User: The target is a YbjN domain-containing protein from Bacteroidales.

Target sequence: MIFKGINQSTLRDLLDEAGIATKKDDDGDLMTVLSADDDFPYDMIAWFMVEDNWLTIITRSFDFKVKDPYTVANEYNRTHRAVSCIAEDDAVFFKLGFLLDEEVSTQYVIENCLRFGVGCSWHSFADIWKAQNS

Starting binder sequence: EYLKNGFRMFKSSEDLIDYFASRIKEEGGSVEERLKIVERNLEKFSAILSPEEIEELIRRVAE

Model: All structures here are computed rather than measured, so every effect on binding is a prediction.

User: The binder's Asp15, in helix 1, makes no steady contact with the target. If D15E were made, would binding suffer?

Model: No, it is predicted to improve, making this the best design so far. Glu15 makes no steady contact either, though the binder's Lys4 gains a salt bridge to the target's Asp37. Glutamate suits helices better than aspartate, so the benefit may be indirect.

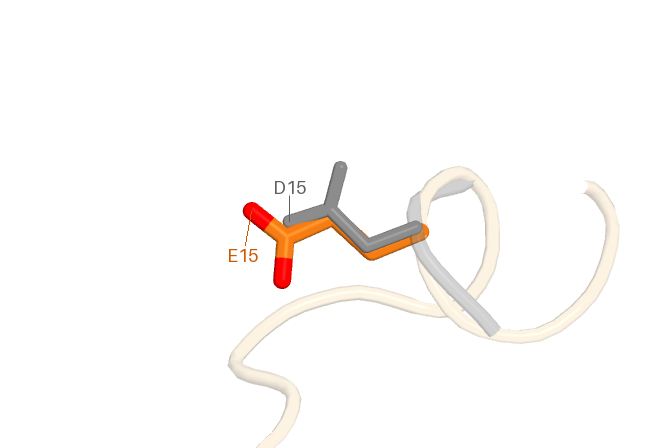
D15E, with no target residue near enough to draw; close-ups show old side chains in gray, new ones in orange and target residues in blue. These views use one predicted model apiece and draw its polar contacts as dashes; the discussion ignores those that don't recur across predictions.

User: In the binder, Tyr2 rests on the target's Phe116 and hydrogen-bonds through its backbone to His123, while Phe20 grazes Asp43. Lys44, in helix 2, lies against Phe62 and forms salt bridges with Asp43 and Asp63. How does Y2Q/F20L/K44Y look for binding?

Model: Poor; predicted binding deteriorates. Gln2 hydrogen-bonds to the target's Glu111 instead, and Leu20 still grazes Asp43. Tyr44 hydrogen-bonds to Asp43 and meets Ile45 and Phe62, but a neutral ring cannot replace the salt bridges. That may be the cost, though the three swaps are not separated.

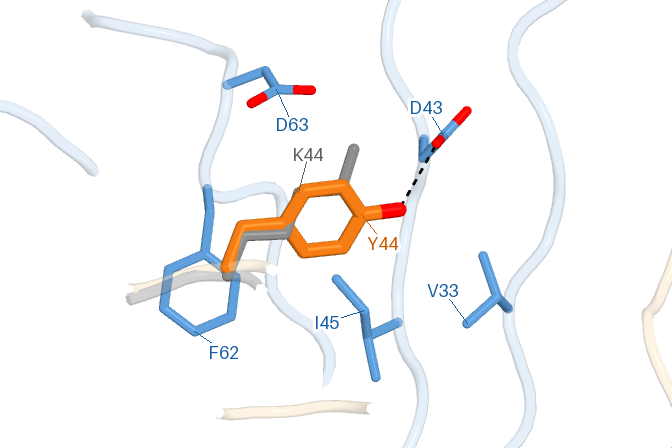
K44Y beside the target's Asp43, Ile45, Phe62 and Asp63.

User: Phe7, in the binder's N-terminal loop, sits on the target's Leu34 and Trp122. Would F7P be expected to raise or lower binding?

Model: Raise it, most likely, and F7P is carried forward. Pro7 keeps both contacts and adds Ser35. The binder's Arg8 and Tyr19 gain hydrogen bonds to the target's Ser35 and Ala36, although Tyr2 and Leu3 lose backbone bonds and the Lys4 salt bridge goes. Proline may stiffen the loop in a shape that fits the target's strand.

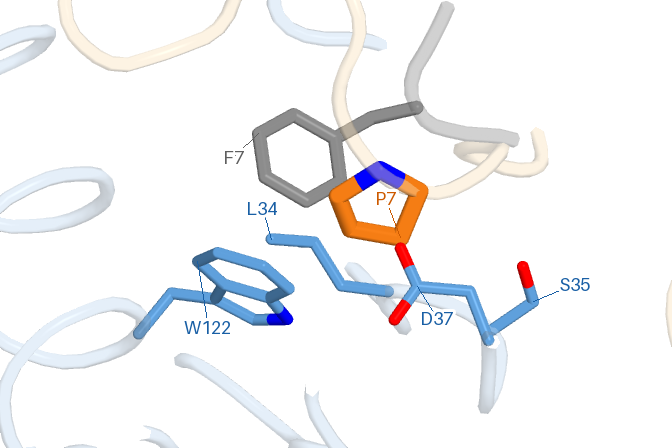
F7P with the target's Leu34, Ser35, Asp37 and Trp122.

User: Phe10, in the same loop, covers the target's Val33 and Ser35. True or false: with F10S, the binder no longer binds as well as the best design so far.

Model: True, predicted binding is far weaker, and no reliable binding arrangement emerges. Small, polar serine probably cannot cover the strand surface that the ring buried.

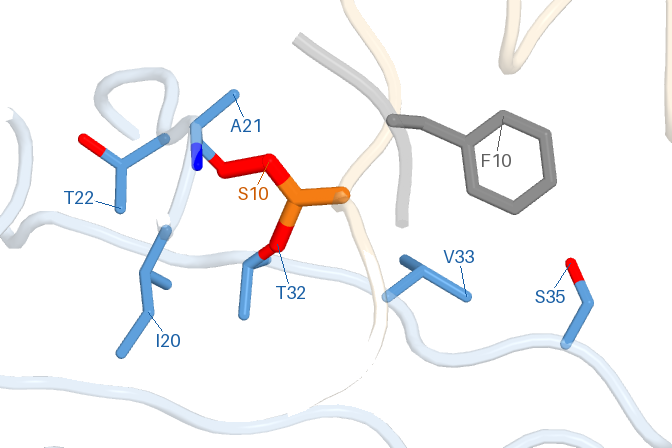
F10S near the target's Ile20, Val33 and Ser35.

User: The binder's Lys44 pairs with the target's Asp43 and Asp63 and leans on Phe62. Which binds more tightly, the K44F variant or the best design so far?

Model: The best design so far, by a wide predicted margin. The variant has no convincing placement on the target. Phenylalanine offers the two aspartates neither charge nor hydrogen bonds, which plausibly contributes.

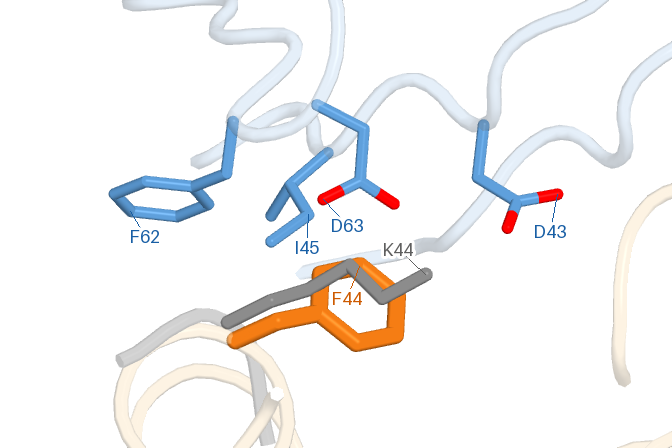
K44F among the target's Asp43, Ile45, Phe62 and Asp63.

User: The binder's Tyr2 now touches the target's Phe116, Gly119 and His123. Met9 contacts Ile20 and Leu34, and Ala47, in helix 2, contacts Trp47 and Phe62. Is the Y2I/M9L/A47R variant a tighter or a looser binder?

Model: Much looser, in the prediction. Ile2 keeps only Gly119, and Leu9 trades Ile20 for Thr32. Arg47 stays on the aromatic pair but brings positive charge near the target's Arg60. Both reduced packing and repulsion could contribute.

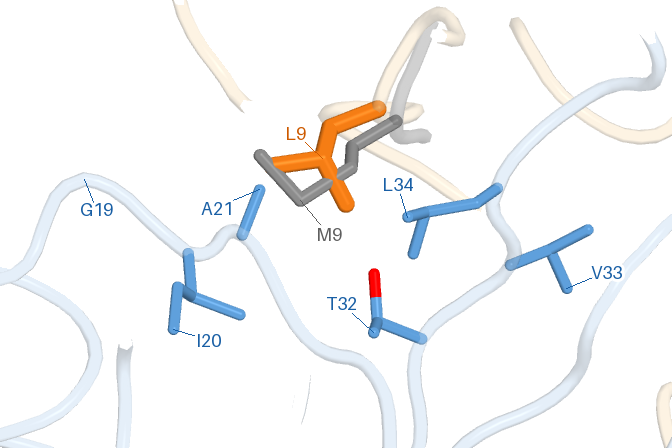
M9L with the target's Ile20, Thr32 and Leu34.

User: The binder's Phe10 lies on the target's Val33 and Ser35, Lys44 bridges Asp43 and Asp63, and Glu53, in helix 3, has no lasting contact. Would binding suffer with F10Q/K44R/E53Y?

Model: Yes, it is predicted to suffer badly, and the modelled complex is too uncertain to read contacts from. Losing the ring at position 10 is a suspect, given F10S, but the other swaps may matter too.

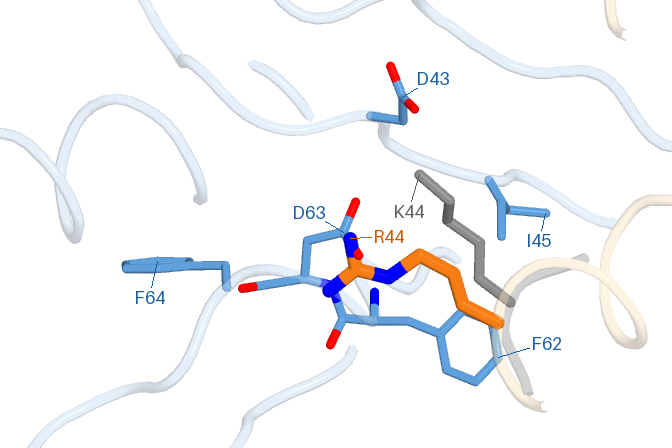
K44R, with the variant laid onto the earlier design's pose, near the target's Asp43, Phe62 and Asp63.

User: Pro51, in the binder's helix 3, only brushes the target's Asp26. How does P51T look?

Model: Unremarkable, with predicted binding about unchanged, so it is not adopted. Thr51 brushes Asp26 too, suggesting that this edge contributes little.

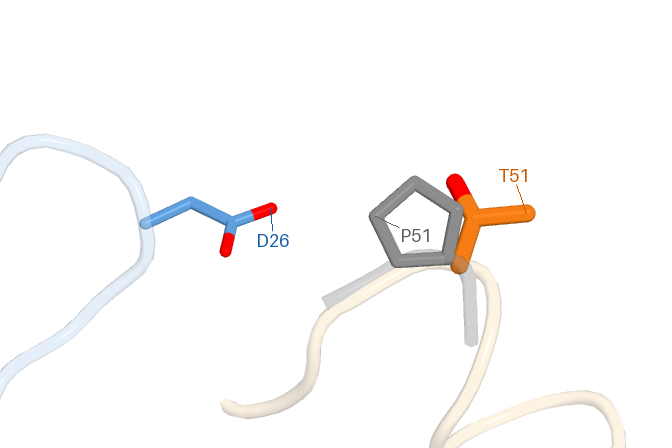
P51T beside the target's Asp26.

User: The binder's loop residue Lys11 skims the target's Ala21, Thr22 and Lys23. Would K11H be expected to raise or lower binding?

Model: Neither; it would likely leave binding much the same, and Lys11 stays. His11 settles on Ala21, while the binder's Tyr2 and Leu3 lose some packing on the target's helix. These changes may offset each other.

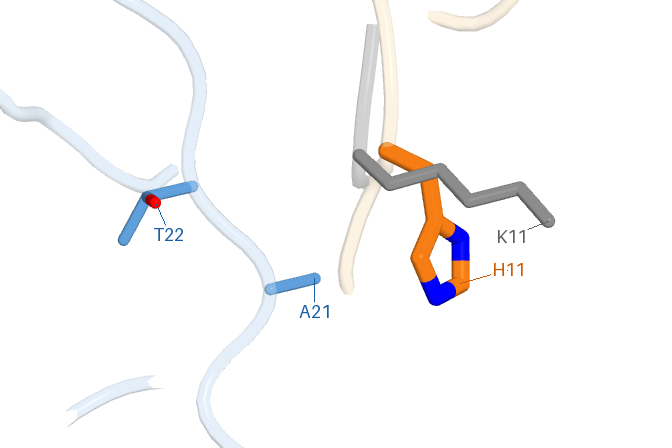
K11H next to the target's Ala21 and Thr22.

User: The binder's Tyr2 contacts the target's Phe116, Gly119 and His123, Arg8 bonds to Ser35 through its backbone, and Arg23, in helix 1, forms a salt bridge with Asp43. True or false: Y2F/R8F/R23I binds less well than the best design so far.

Model: True, and the predicted loss is large. Phe2 shifts to take in Leu34, Val118 and Trp122, and Phe8 preserves the backbone bonds. Ile23 has no steady contact, and the binder's Ser13 loses its hydrogen bond to the target's Lys23. The missing salt bridge is a plausible cause, but is not isolated here.

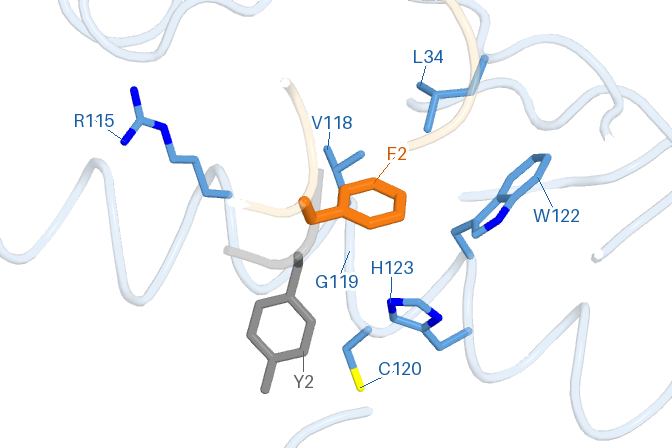
Y2F with the target's Leu34, Val118, Gly119, Trp122 and His123.

User: Take K44R alone, replacing the binder's lysine that meets the target's Asp43, Phe62 and Asp63. Which binds more tightly, this variant or the best design so far?

Model: The best design so far is predicted to, by a long way. The variant finds no dependable docking position despite keeping the positive charge. Charge alone therefore seems insufficient; arginine's broad, flat tip may not fit where lysine's compact one does.

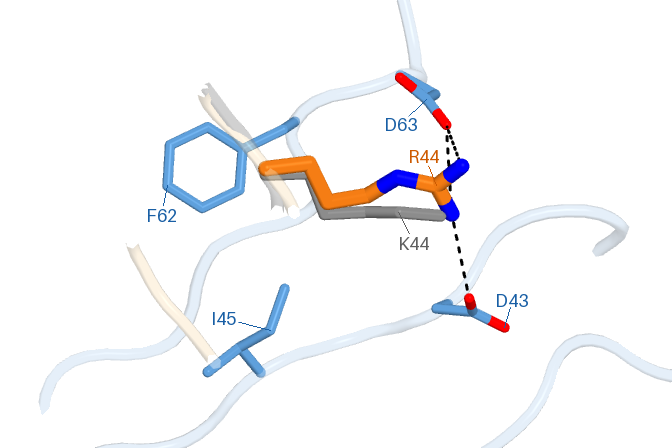
K44R among the target's Asp43, Ile45, Phe62 and Asp63.

User: The binder's Tyr2 lies along the target's Phe116, Gly119 and His123, Lys4 has no steady partner, and Arg23 pairs with Asp43. Is the Y2P/K4P/R23K variant tighter or looser?

Model: Tighter, as modelled, and it becomes the best design so far. Pro2 makes a backbone hydrogen bond to His123, Pro4 nestles against Leu34 and Trp122, and the binder's Lys23 keeps the salt bridge. Its Glu1 also gains contact with the target's Cys120 and His123. The prolines may preshape the loop over this hydrophobic patch, though no single swap can take the credit.

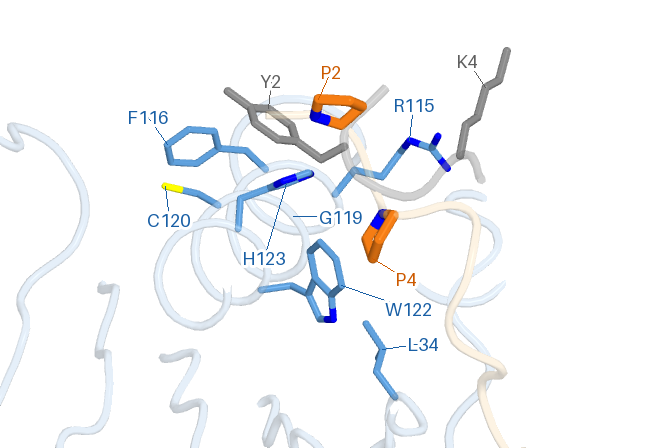
Y2P/K4P with the target's Leu34, Cys120, Trp122 and His123.

User: The binder's Glu1 rests on the target's Cys120 and His123, Pro2 bonds to His123, and Ala47 touches Trp47 and Phe62. If E1L/P2L/A47L were made, would binding suffer?

Model: Yes, the prediction is weaker binding. Leu1 merely grazes Arg115, though Leu2 keeps the backbone bond. Leu47 loses Trp47, and the binder's Lys44 loses its salt bridge to Asp43. Extra bulk at position 47 may nudge helix 2 away, but the altered N-terminus could also be responsible.

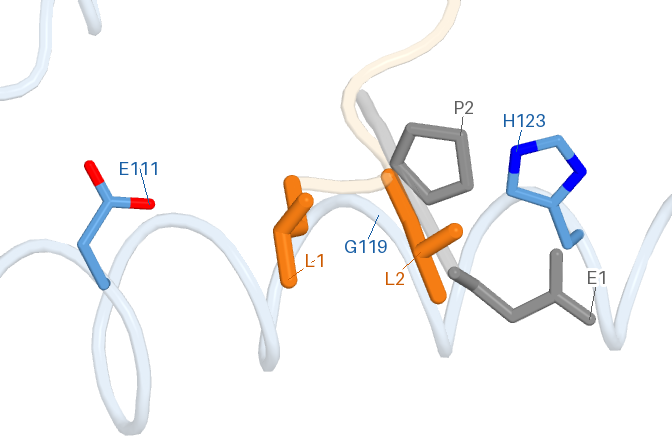
E1L/P2L, with the old binder laid onto the new pose, near the target's Glu111, Gly119 and His123.

User: In the binder's helix 2, Asn41 grazes the target's Asp63, Glu43 leans on Phe62, and Lys44 bridges Asp43 and Asp63. How does N41L/E43Y/K44L look?

Model: Unfavorable; predicted binding declines. Leu41 lies against Asp63, Tyr43 has no steady contact, and Leu44 meets Ile45 and Phe62. Hydrophobic packing probably fails to repay the lost salt bridges. The contacts do not explain why this variant and the one with K44Y fall less than K44F or K44R alone.

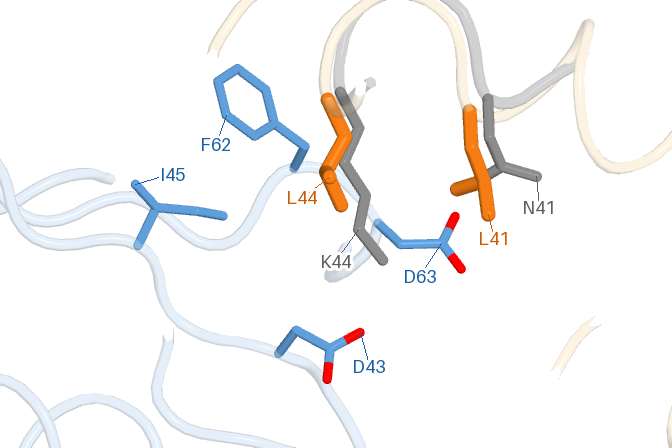
K44L/N41L with the target's Asp43, Ile45, Phe62 and Asp63.

User: The binder's Pro7 touches the target's Leu34, Asp37 and Trp122. Tyr19, in helix 1, lies on Ser35 and Asp43 and hydrogen-bonds to Asp43 and the Ala36 backbone, while Asn41 skims Asp63. Would P7I/Y19D/N41A be expected to raise or lower binding?

Model: Lower it sharply, most likely. Ile7 and Ala41 keep their predecessors' contacts, but Asp19 hardly reaches Ser35, and the binder's Arg8 loses one bond to that serine. Replacing tyrosine with a short acid near the target's Asp43 is the likeliest cause, although it is not tested alone.

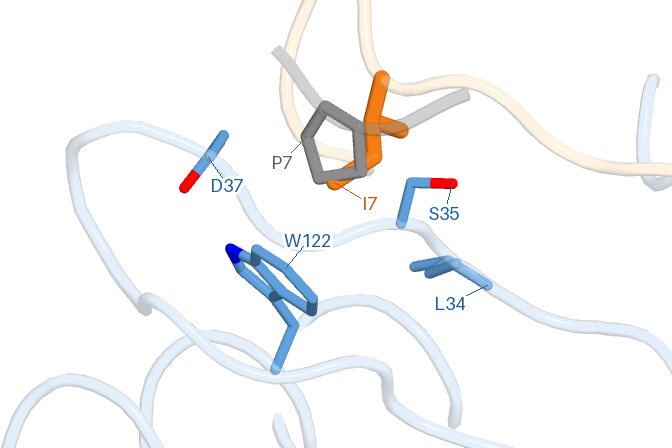
P7I with the target's Leu34, Ser35, Asp37 and Trp122.

User: Ser50, in the loop after the binder's helix 2, makes slight contact with the target's Asp26. True or false: S50D weakens binding.

Model: False; it is predicted to bind about as well, and the swap is not kept. Asp50 puts a like charge near Asp26, but water may screen the repulsion at this edge.

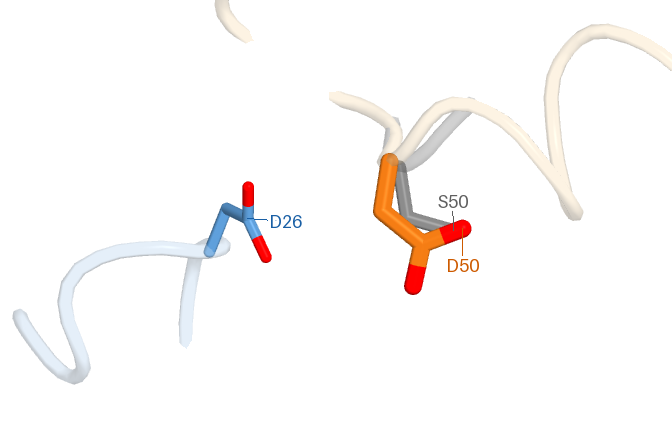
S50D beside the target's Asp26.

User: The binder's Pro4 sits on the target's Leu34 and Trp122, Leu16 in helix 1 contacts Lys23 and Val33, and Ser50 grazes Asp26. Which binds more tightly, P4Y/L16V/S50T or the best design so far?

Model: The best design so far, with a large predicted advantage. Tyr4 has no steady contact, Val16 keeps only Val33, and Thr50 rests on Asp26. The binder's Glu1 and Pro2 also lose hold of the target's helix, outweighing, it seems, a new backbone bond between Phe10 and the target's Val33. Pro4 may anchor the N-terminus, though the shorter Val16 could also hurt.

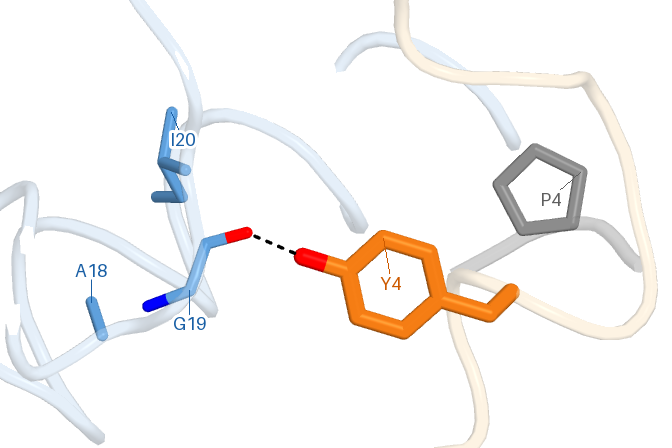
P4Y, with the old binder laid onto the new pose, near the target's Ala18, Gly19 and Ile20.

User: Which design is best overall?

Model: The one carrying Y2P/K4P/F7P/D15E/R23K. It is predicted to bind far better than the start, with a confidently modelled interface.

Final sequence: EPLPNGPRMFKSSEELIDYFASKIKEEGGSVEERLKIVERNLEKFSAILSPEEIEELIRRVAE

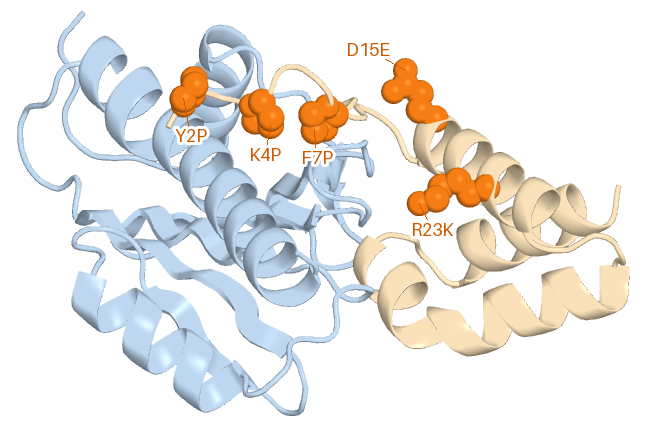
The final complex, with the target pale blue, the binder pale orange and side chains that differ from the start as orange spheres.

User: What does this target want from a binder?

Model: The predictions favor a proline-rich N-terminal loop, with Pro2 bonding to the target's His123 and Pro4 and Pro7 on its Leu34 and Trp122. The binder's Arg8 backbone pairs with the target's Ser35, while Met9 and Phe10 cover Ile20, Leu34 and Val33.

At the target's Asp43 and Asp63, they favor lysine specifically at binder position 44, supported by a positive residue at 23 and tyrosine at 19. The binder's small Ala47 fits against the target's Trp47 and Phe62, and its Leu16 and Ile48, the latter never varied, cover Val33. Glutamate is preferred at 15, away from the interface, while 11, 50 and 51 tolerate the swaps tried.

The clearest things to avoid are replacing Lys44, even with arginine, and making position 10 small and polar. Bulk at 47, an acid at 19 and an uncharged residue at 23 also look unfavorable, though that evidence comes only from combined swaps.